# A nanobody against an Aeromonas primase-helicase zinc-binding protein

The target is a primase-helicase zinc-binding domain-containing protein from Aeromonas, and the sequence here may be just one domain of it. The nanobody's site combines a largely hydrophobic patch formed by helices with neighbouring loops that offer backbone groups for hydrogen bonding.

Target sequence: MTMAIKGGASPRFVSDVAAAACGHWPELLAAVGIDTPSRGKHGPCPACGGKDRFRLDDKGGRGTWICSQCGNGDGLDLVCRVFSTPPKEAAELIAPLVGLPAGGLDPIERERIQRQQQARAEQ

Starting nanobody: QVQLVESGGGLVQAGGSLRLSCAASERTDSIKVMGWFRQAPGKEREFVAAITLVVGYTDYADSVKGRFTISRDNNKNTISLQMNSLKPEDTAVYYCAAAPSANGRNREESYVHWGQGTQVTVSS

Folding the sequences together gives this model.
């Protein structure tokens, strides 16, 4: 038995955080200290520092981005790259900002957030 | 205008401890990260540690991991650096610095406010 296994973060925890963050990524990125160009505009990449390579599109409220050097991803992926962290740790940084409890969402709250996320994505 | 004031430097024997503090004159939404750099005689200034002010995420240079701990007190606009198990190679002027983002927070070019520096000397 390993005494070093930390509780809490499962694949469901990461997806719960991503769902709760939906629609809030520009301000969430700013809150953790990640500077991005204005939505839809090219500018410096927060991860690699390259000029004019990066655009935050935030499609469907998921915080999507593209960098000609780094690739693409959603908002949590950007946190992972800027802080050089695995997804669990990136989600742990975001969770308090979106009010997610340490034990994750109960099933009723998860369903509600997923419906909100689906509604924003249909735009 | 943000001003940074360091304190806590001094002379200590190898294996000893020191705690540095840095007070910022004000907290603004434009400052997201504070950290420490150091410069030893004849060397370039190097990154030591940084902390993000809102979420408290910490970064350390490999040379100090496990020995140094950066912390923040947002109510007092203060960061601290607890330095344990000090070695002669930790001898340097330590600078507090503040940056508007976490982008590139291990590079001095990202920091826009700097303290005057405080001397730490570790004797063998």
């Amino acid at each position: 038995m390993t005494m070093a296994i930390k509780g809490g973060a499962s694949p469901r925890f990461v997806s719960d955080v991503a769902a709760a963050a939906c629609g809030h990524w520009p301000e969430l990125l700013a809150a953790v200290g990640i500077d991005t160009p204005s939505r839809g505009k090219h500018g410096p990449c927060p991860a690699c520092g390259g000029k004019d390579r990066f655009r935050l599109d935030d499609k469907g409220g998921r915080g999507t981005w593209i960098c000609s050097q780094c690739g693409n991803g959603d908002g949590l992926d950007l946190v992972c790259r800027v802080f050089s962290t695995p997804p669990k740790e990136a989600a742990e940084l975001i969770a308090p900002l979106v009010g997610l409890p340490a034990g994750g969402l109960d099933p009723i709250e998860r369903e509600r957030i997923q419906r909100q996320q689906q509604a924003r994505a249909e735009q | 205008q943000v001003q940074l004031v360091e304190s806590g430097g001094g002379l200590v024997q190898a294996g000893g401890s020191l705690r540095l503090s840095c007070a910022a004159s004000e907290r603004t939404d434009s400052i997201k990260v504070m950290g420490w750099f150091r410069q030893a005689p004849g060397k370039e200034r190097e990154f030591v540690a940084a902390i993000t002010l809102v979420v408290g995420y910490t970064d350390y240079a490999d040379s100090v991991k496990g020995r140094f701990t950066i912390s923040r007190d947002n109510n007092k606009n203060t960061i601290s650096l607890q330095m344990n198990s000090l070695k002669p190679e930790d001898t340097a002027v330590y600078y507090c610095a503040a940056a508007p983002s976490a982008n590139g927070r291990n590079r001095e070019e990202s920091y826009v406010h700097w303290g005057q520096g405080t001397q730490v000397t570790v004797s063998s």

Numbering runs sequentially along each chain and follows no antibody scheme. Every structure and outcome here is a computer prediction, with binding judged from the modelled interface and never measured.

In the starting model, the binder's CDR2 covers the helical patch: T52 meets target F83, V54 meets target A31, and V55 lies against target V32 and L97. Binder Y57 rests on target F83, T85 and L93, and hydrogen bonds to the F83 backbone. From CDR1, K32 reaches target G33.

In CDR3, A102 touches target G33 and F83 and shares a main-chain hydrogen bond with G33. Binder N103 bonds to the backbone of target D35 while lying against D35 and P46, and binder R105 bonds to the backbone of target V82 and leans on F83.

All mutations are in the nanobody. Each mutant is built on and compared with the parent sequence, meaning the best design up to that point.

## CDR2 and CDR3 around target F83, G33 and D35

T52S is predicted to be damaging. Threonine sits against target F83, whereas serine only grazes target V32, and binder V55 loses its contact with target L97. Serine keeps the hydroxyl but lacks the methyl group, so the nonpolar part of threonine is probably what suits this spot beside an aromatic ring.

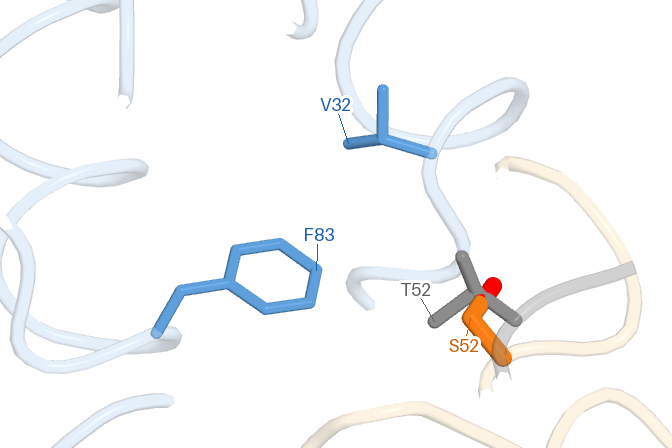
T52S beside target V32 and F83, with the old side chain in gray, the new one in orange and target residues in blue. Each close-up shows one of several predicted models, with close polar atoms joined by dashes; the discussion ignores those that don't recur across predictions.

N103G comes out behind in the prediction. The asparagine's hydrogen bond to the target D35 backbone disappears, and the nanobody settles differently, with glycine making a main-chain bond to target P46. Binder K32 gains a salt bridge to target D35, and binder V54 moves from target A31 to V32 and G33. However, binder A102 loses its bond to target G33, and binder V55 leaves target L97. The asparagine seems to hold CDR3 in register, a role the new contacts do not replace.

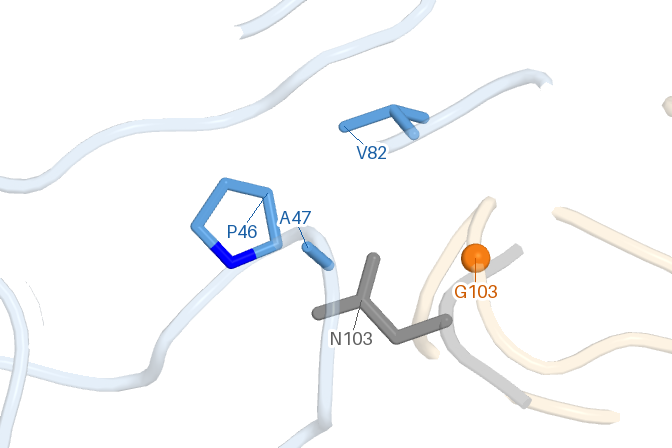
N103G with target P46, A47 and V82, the old binder superimposed on the new pose.

A102L is expected to reduce affinity sharply. Alanine fits against target G33 and F83, with its backbone bonded to G33, but with leucine the model cannot place the nanobody reliably. A branched side chain may be awkward where the main chains approach so closely, though there are no dependable new contacts to confirm it.

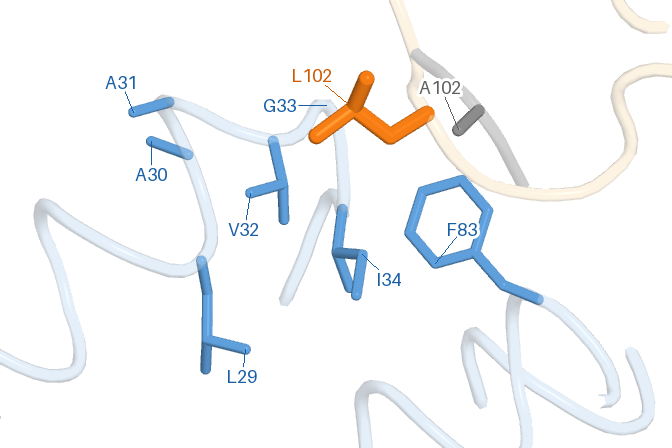
A102L overlaid on the parent's pose, among target residues L29 to I34 and F83.

The double mutant A102L/N103F also falls far behind in the prediction. No trustworthy binding mode emerges. Phenylalanine cannot reproduce the asparagine's side-chain hydrogen bond to target D35, but A102L is already very damaging alone in the model, so the phenylalanine's share is unknown.

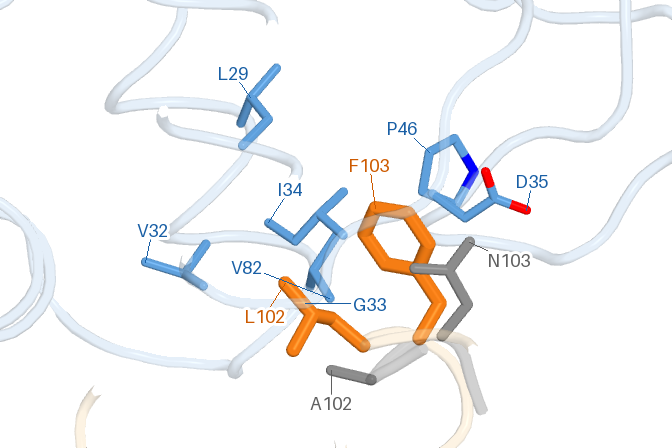
A102L/N103F overlaid on the parent's pose, near target V32, G33, D35, P46 and V82.

V55F/N103Y is predicted to be severely damaging. The parent has valine against target V32 and L97 and asparagine against target D35 and P46, while the mutant's placement is uncertain. Aromatic rings could crowd either site, and tyrosine also removes the hydrogen-bonding amide. The effects cannot be separated here.

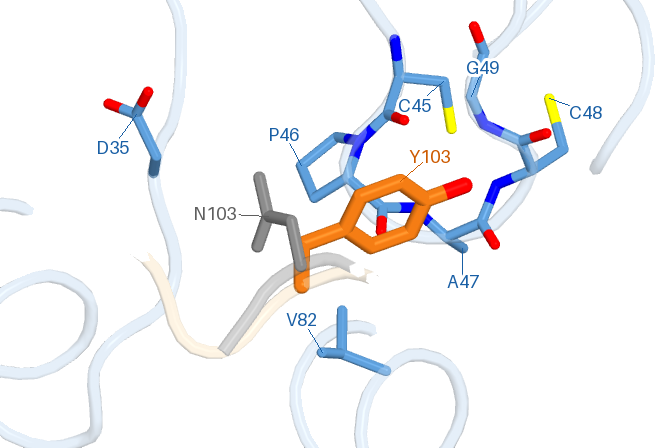
N103Y overlaid on the parent's pose, with target D35, C45 to G49 and V82.

A102Y is expected to hurt. Tyrosine preserves the main-chain bond to target G33 and the contacts with G33 and F83, and it also reaches target V82. Elsewhere, binder R105 loses its bond to the target V82 backbone, binder Y57 leaves target L93, and binder V55 leaves target L97. The ring appears to be accommodated at its neighbours' expense. Since it fares less badly than the smaller leucine, volume alone cannot explain this position.

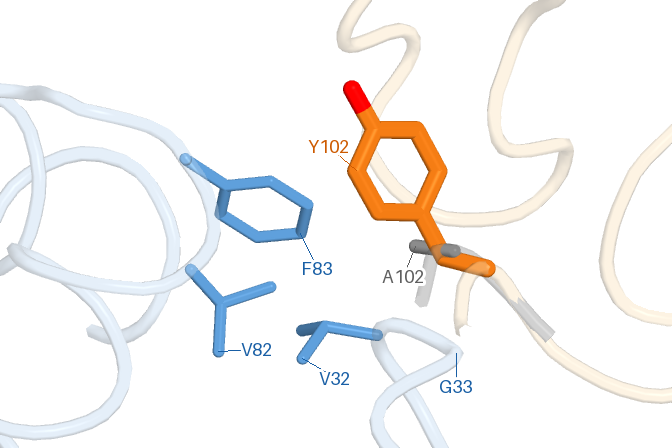
A102Y with target V32, G33, V82 and F83.

With V55I/N103L, predicted affinity drops steeply. The model finds no convincing arrangement for the complex. Isoleucine adds only a carbon to the valine facing target V32 and L97, while leucine roughly keeps the asparagine's shape but cannot donate its hydrogen bond to target D35. Losing the amide is a plausible cause, consistent with N103G, although this pair does not isolate it.

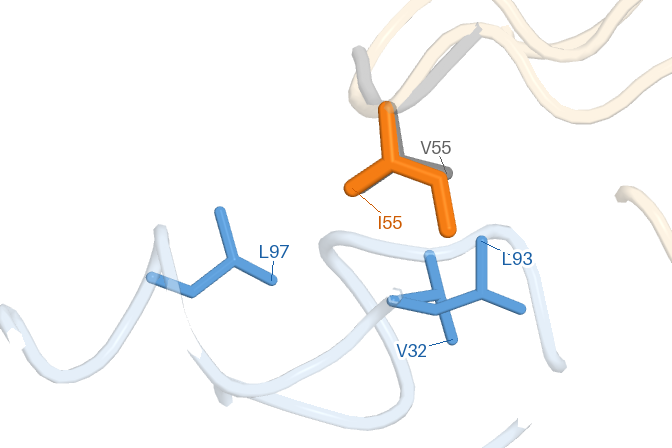
V55I overlaid on the parent's pose, beside target V32, L93 and L97.

## CDR3 flanks, with positions in CDR1 and CDR2

E108P is predicted to be advantageous, and it joins the parent sequence. Neither glutamate nor proline makes a persistent contact with the target from this CDR3 position, so contacts do not explain the gain. Proline restricts the backbone and might steady the loop, or removing a negative charge might matter.

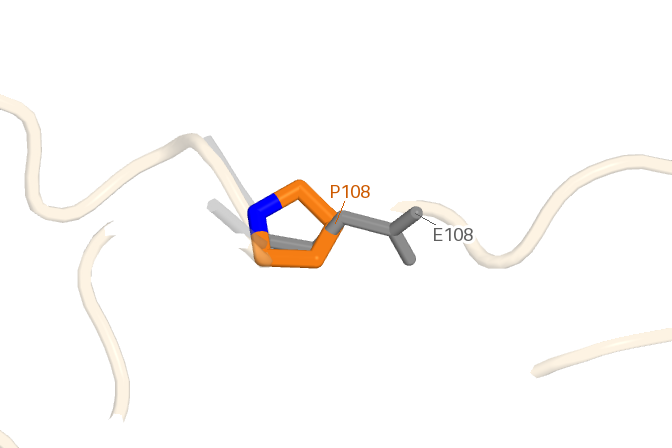
E108P, with no target residue near enough to be drawn.

K32D/S101G is expected to hurt badly. In the new parent, binder K32 lies against target G33 and binder S101 against target D35, but the mutant has no well-defined position on the target. Aspartate reverses a charge near the acidic target D35, and glycine removes a contacting side chain while making CDR3 more flexible. Either could be responsible.

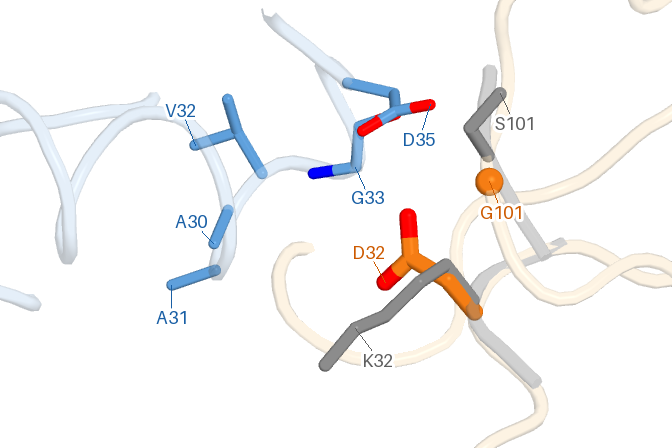
K32D/S101G overlaid on the parent's pose, with target A30 to G33 and D35.

The prediction puts V55S/S101P far behind. The parent's contacts, valine with target V32 and L97 and serine with target D35, give way to a complex too uncertain to interpret. A small polar group at binder position 55 is a poor chemical match for the hydrophobic patch, and proline could distort the backbone just before binder A102 bonds to target G33. Neither mutation is tested alone.

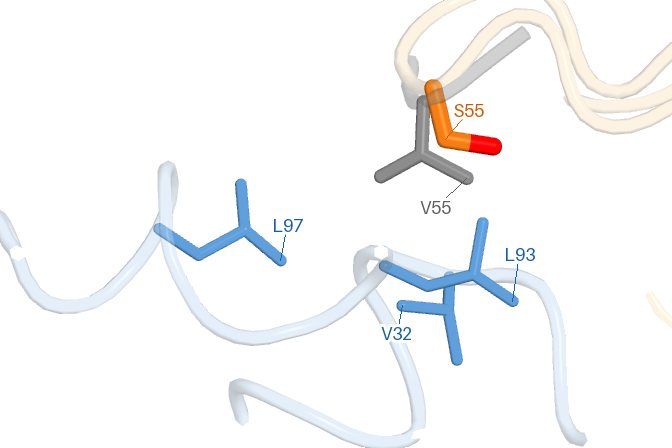
V55S overlaid on the parent's pose, beside target V32, L93 and L97.

G104R is expected to enhance affinity, and it is kept alongside E108P. Glycine has no lasting contact with the target, whereas arginine extends from CDR3 along target A47, C48 and G49 and hydrogen bonds to the C48 backbone. This stretch of loop has small side chains and an accessible main chain, which suits a long residue ending in hydrogen-bond donors. The gain probably comes from widening the interface while leaving existing contacts intact.

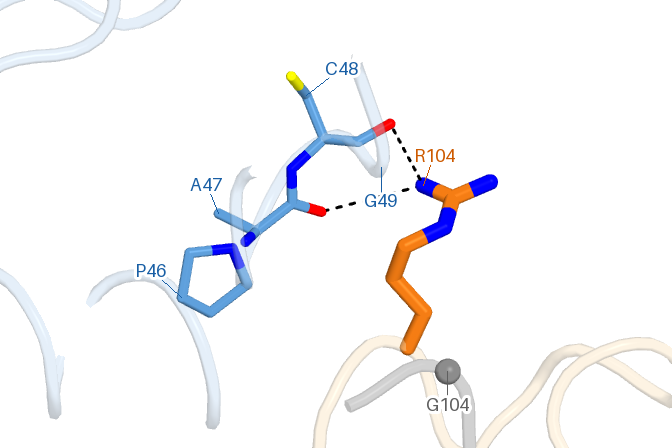
G104R with target P46, A47, C48 and G49.

## CDR2 facing target A31 and F83

T52D is predicted to be highly damaging. Threonine lies against target F83, and with aspartate there the nanobody can no longer be positioned with confidence. The likely difficulty is stripping water from a carboxylate to set it beside a nonpolar ring. Like T52S, this points to a need for hydrophobic surface at binder position 52.

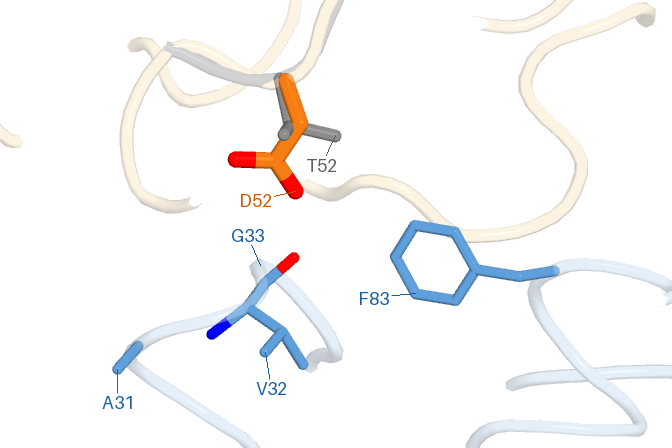
T52D overlaid on the parent's pose, with target A31, V32, G33 and F83.

T52V/V54D comes out ahead in the prediction, and both mutations enter the parent sequence. Valine at 52 keeps the contact with target F83, while aspartate at 54 only brushes target A31, as the valine it replaces does by this stage. Binder V55 loses target L97, so that contact looks dispensable. Exchanging the threonine hydroxyl for a methyl fits the apparent nonpolar preference at 52, but the contacts show no clear gain, and neither mutation can take sole credit.

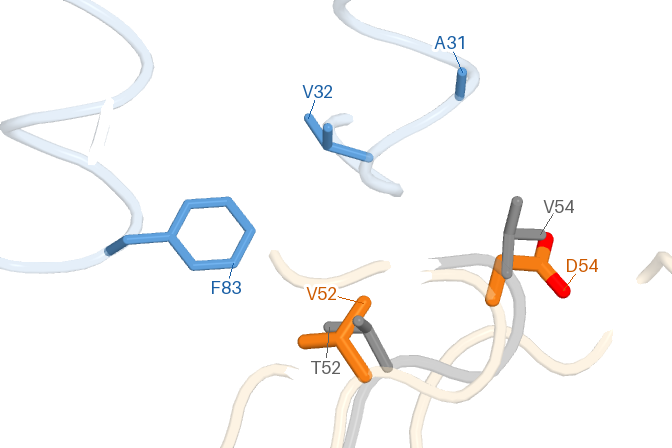
T52V/V54D with target A31, V32 and F83.

## The target's A31 to D35 segment and the adjoining helical patch

Y57L/A102S is expected to reduce affinity greatly. Leucine keeps the tyrosine's contacts with target F83 and L93 but does not reach T85. Serine retains the main-chain bond to target G33, adds hydrogen bonds to the target V32 and G33 backbone, and touches target F83, which binder V52 no longer does. Extra hydrogen bonds thus do not guarantee a better prediction. Poorer coverage of the helical patch may outweigh them, though either mutation could be the cause.

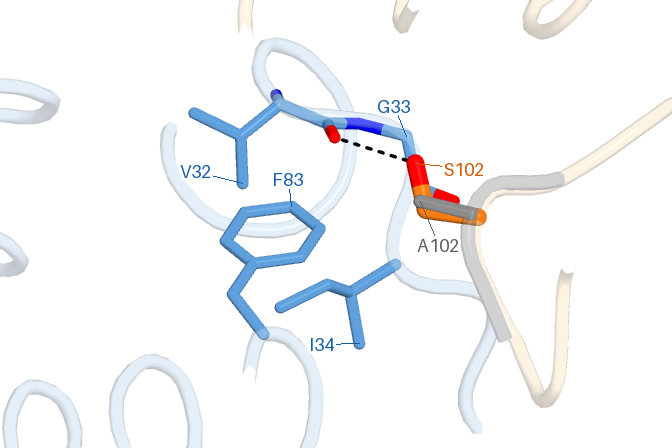
A102S with target V32, G33, I34 and F83.

A102Y, now made on the updated parent, is predicted to be strongly damaging. Tyrosine again keeps the bond to target G33 and lies against target F83. Around it, binder V52 slips from target F83 to V32, binder V55 moves from target V32 to L97, and binder R104 loses target A47. In both backgrounds the ring seems to disturb the surrounding fit, here at a larger cost.

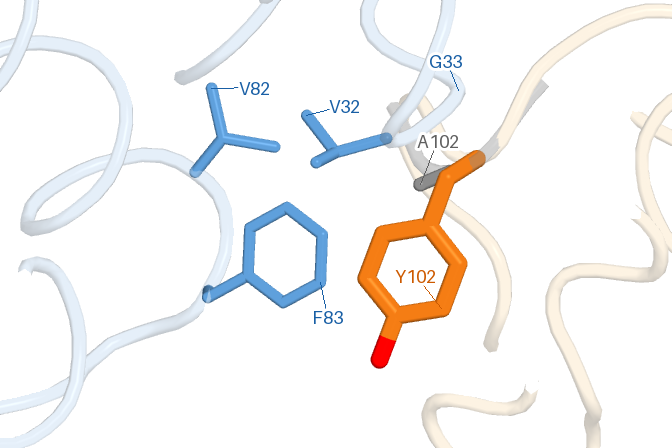
A102Y among target V32, G33, V82 and F83.

For S101E, the model predicts a large loss of affinity. Serine in this parent only skims target G33 and D35, whereas glutamate presses against D35 and brings negative charges together. Binder R104 also lets go of target C48 and bonds instead to the backbone of target C45 and P46. Charge repulsion is the simplest reading, with the displaced arginine perhaps contributing.

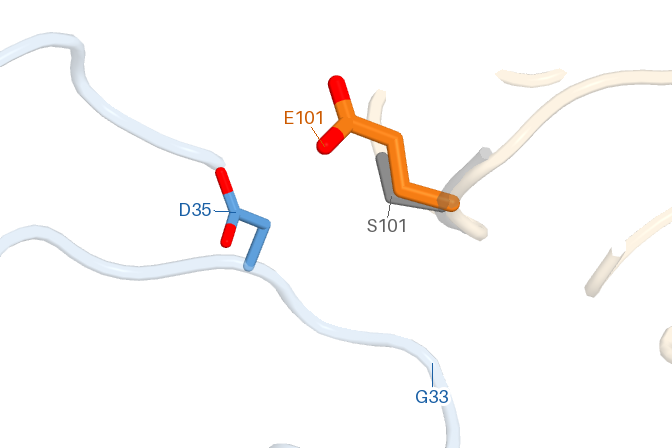
S101E beside target G33 and D35.

D54T is predicted to be tolerated, with essentially no change, so the parent keeps its aspartate. Threonine turns a glancing contact with target A31 into a hydrogen bond to its backbone. At the edge of an interface, such a bond may merely replace one with water. The result also suggests that the negative charge at binder position 54 is not essential.

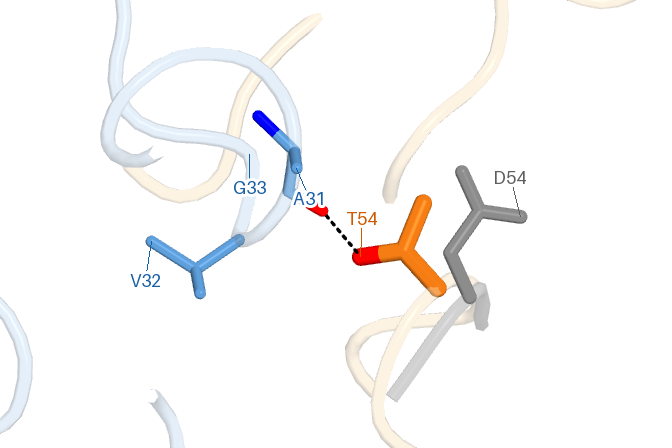
D54T with target A31, V32 and G33.

## The interface as a whole

The best design overall is T52V/V54D/G104R/E108P. It comes out far ahead of the starting nanobody in the prediction, and its interface is modelled with confidence.

Final nanobody: QVQLVESGGGLVQAGGSLRLSCAASERTDSIKVMGWFRQAPGKEREFVAAIVLDVGYTDYADSVKGRFTISRDNNKNTISLQMNSLKPEDTAVYYCAAAPSANRRNRPESYVHWGQGTQVTVSS

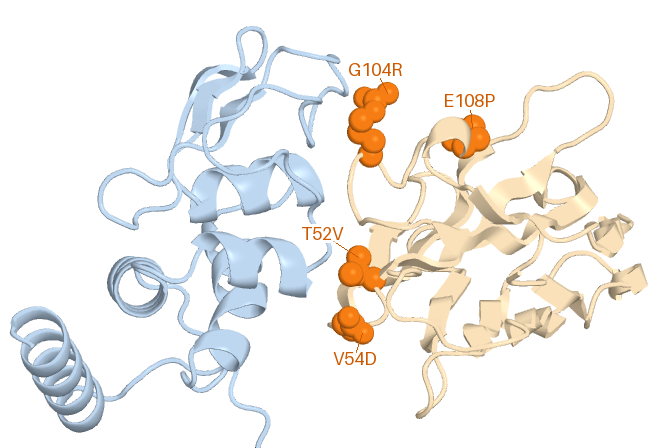
The final complex, with the target in pale blue, the binder in pale orange and side chains that differ from the start as orange spheres.

On the helical patch, the predictions favor nonpolar coverage from CDR2: binder V52 against target F83, binder V55 against target V32 and L93, and binder Y57 across target F83, T85 and L93. Serine and aspartate are disfavored at 52. Positions 55 and 57 change only in double mutants, so their exact needs are less certain, while 54 accepts aspartate or threonine about equally.

In CDR3, they favor residues that engage the target's backbone. Alanine at 102 allows a main-chain bond to target G33 without unsettling its neighbours, and asparagine at 103 supplies an amide for target D35. Arginines at 104 and 105 reach the backbone of target C48 and V82 respectively, and proline is preferred to glutamate at 108 despite lacking any consistent contact. The predictions argue against leucine or tyrosine at binder position 102, against giving up the asparagine at 103, and against replacing the small, neutral serine at 101 with an acidic residue next to target D35.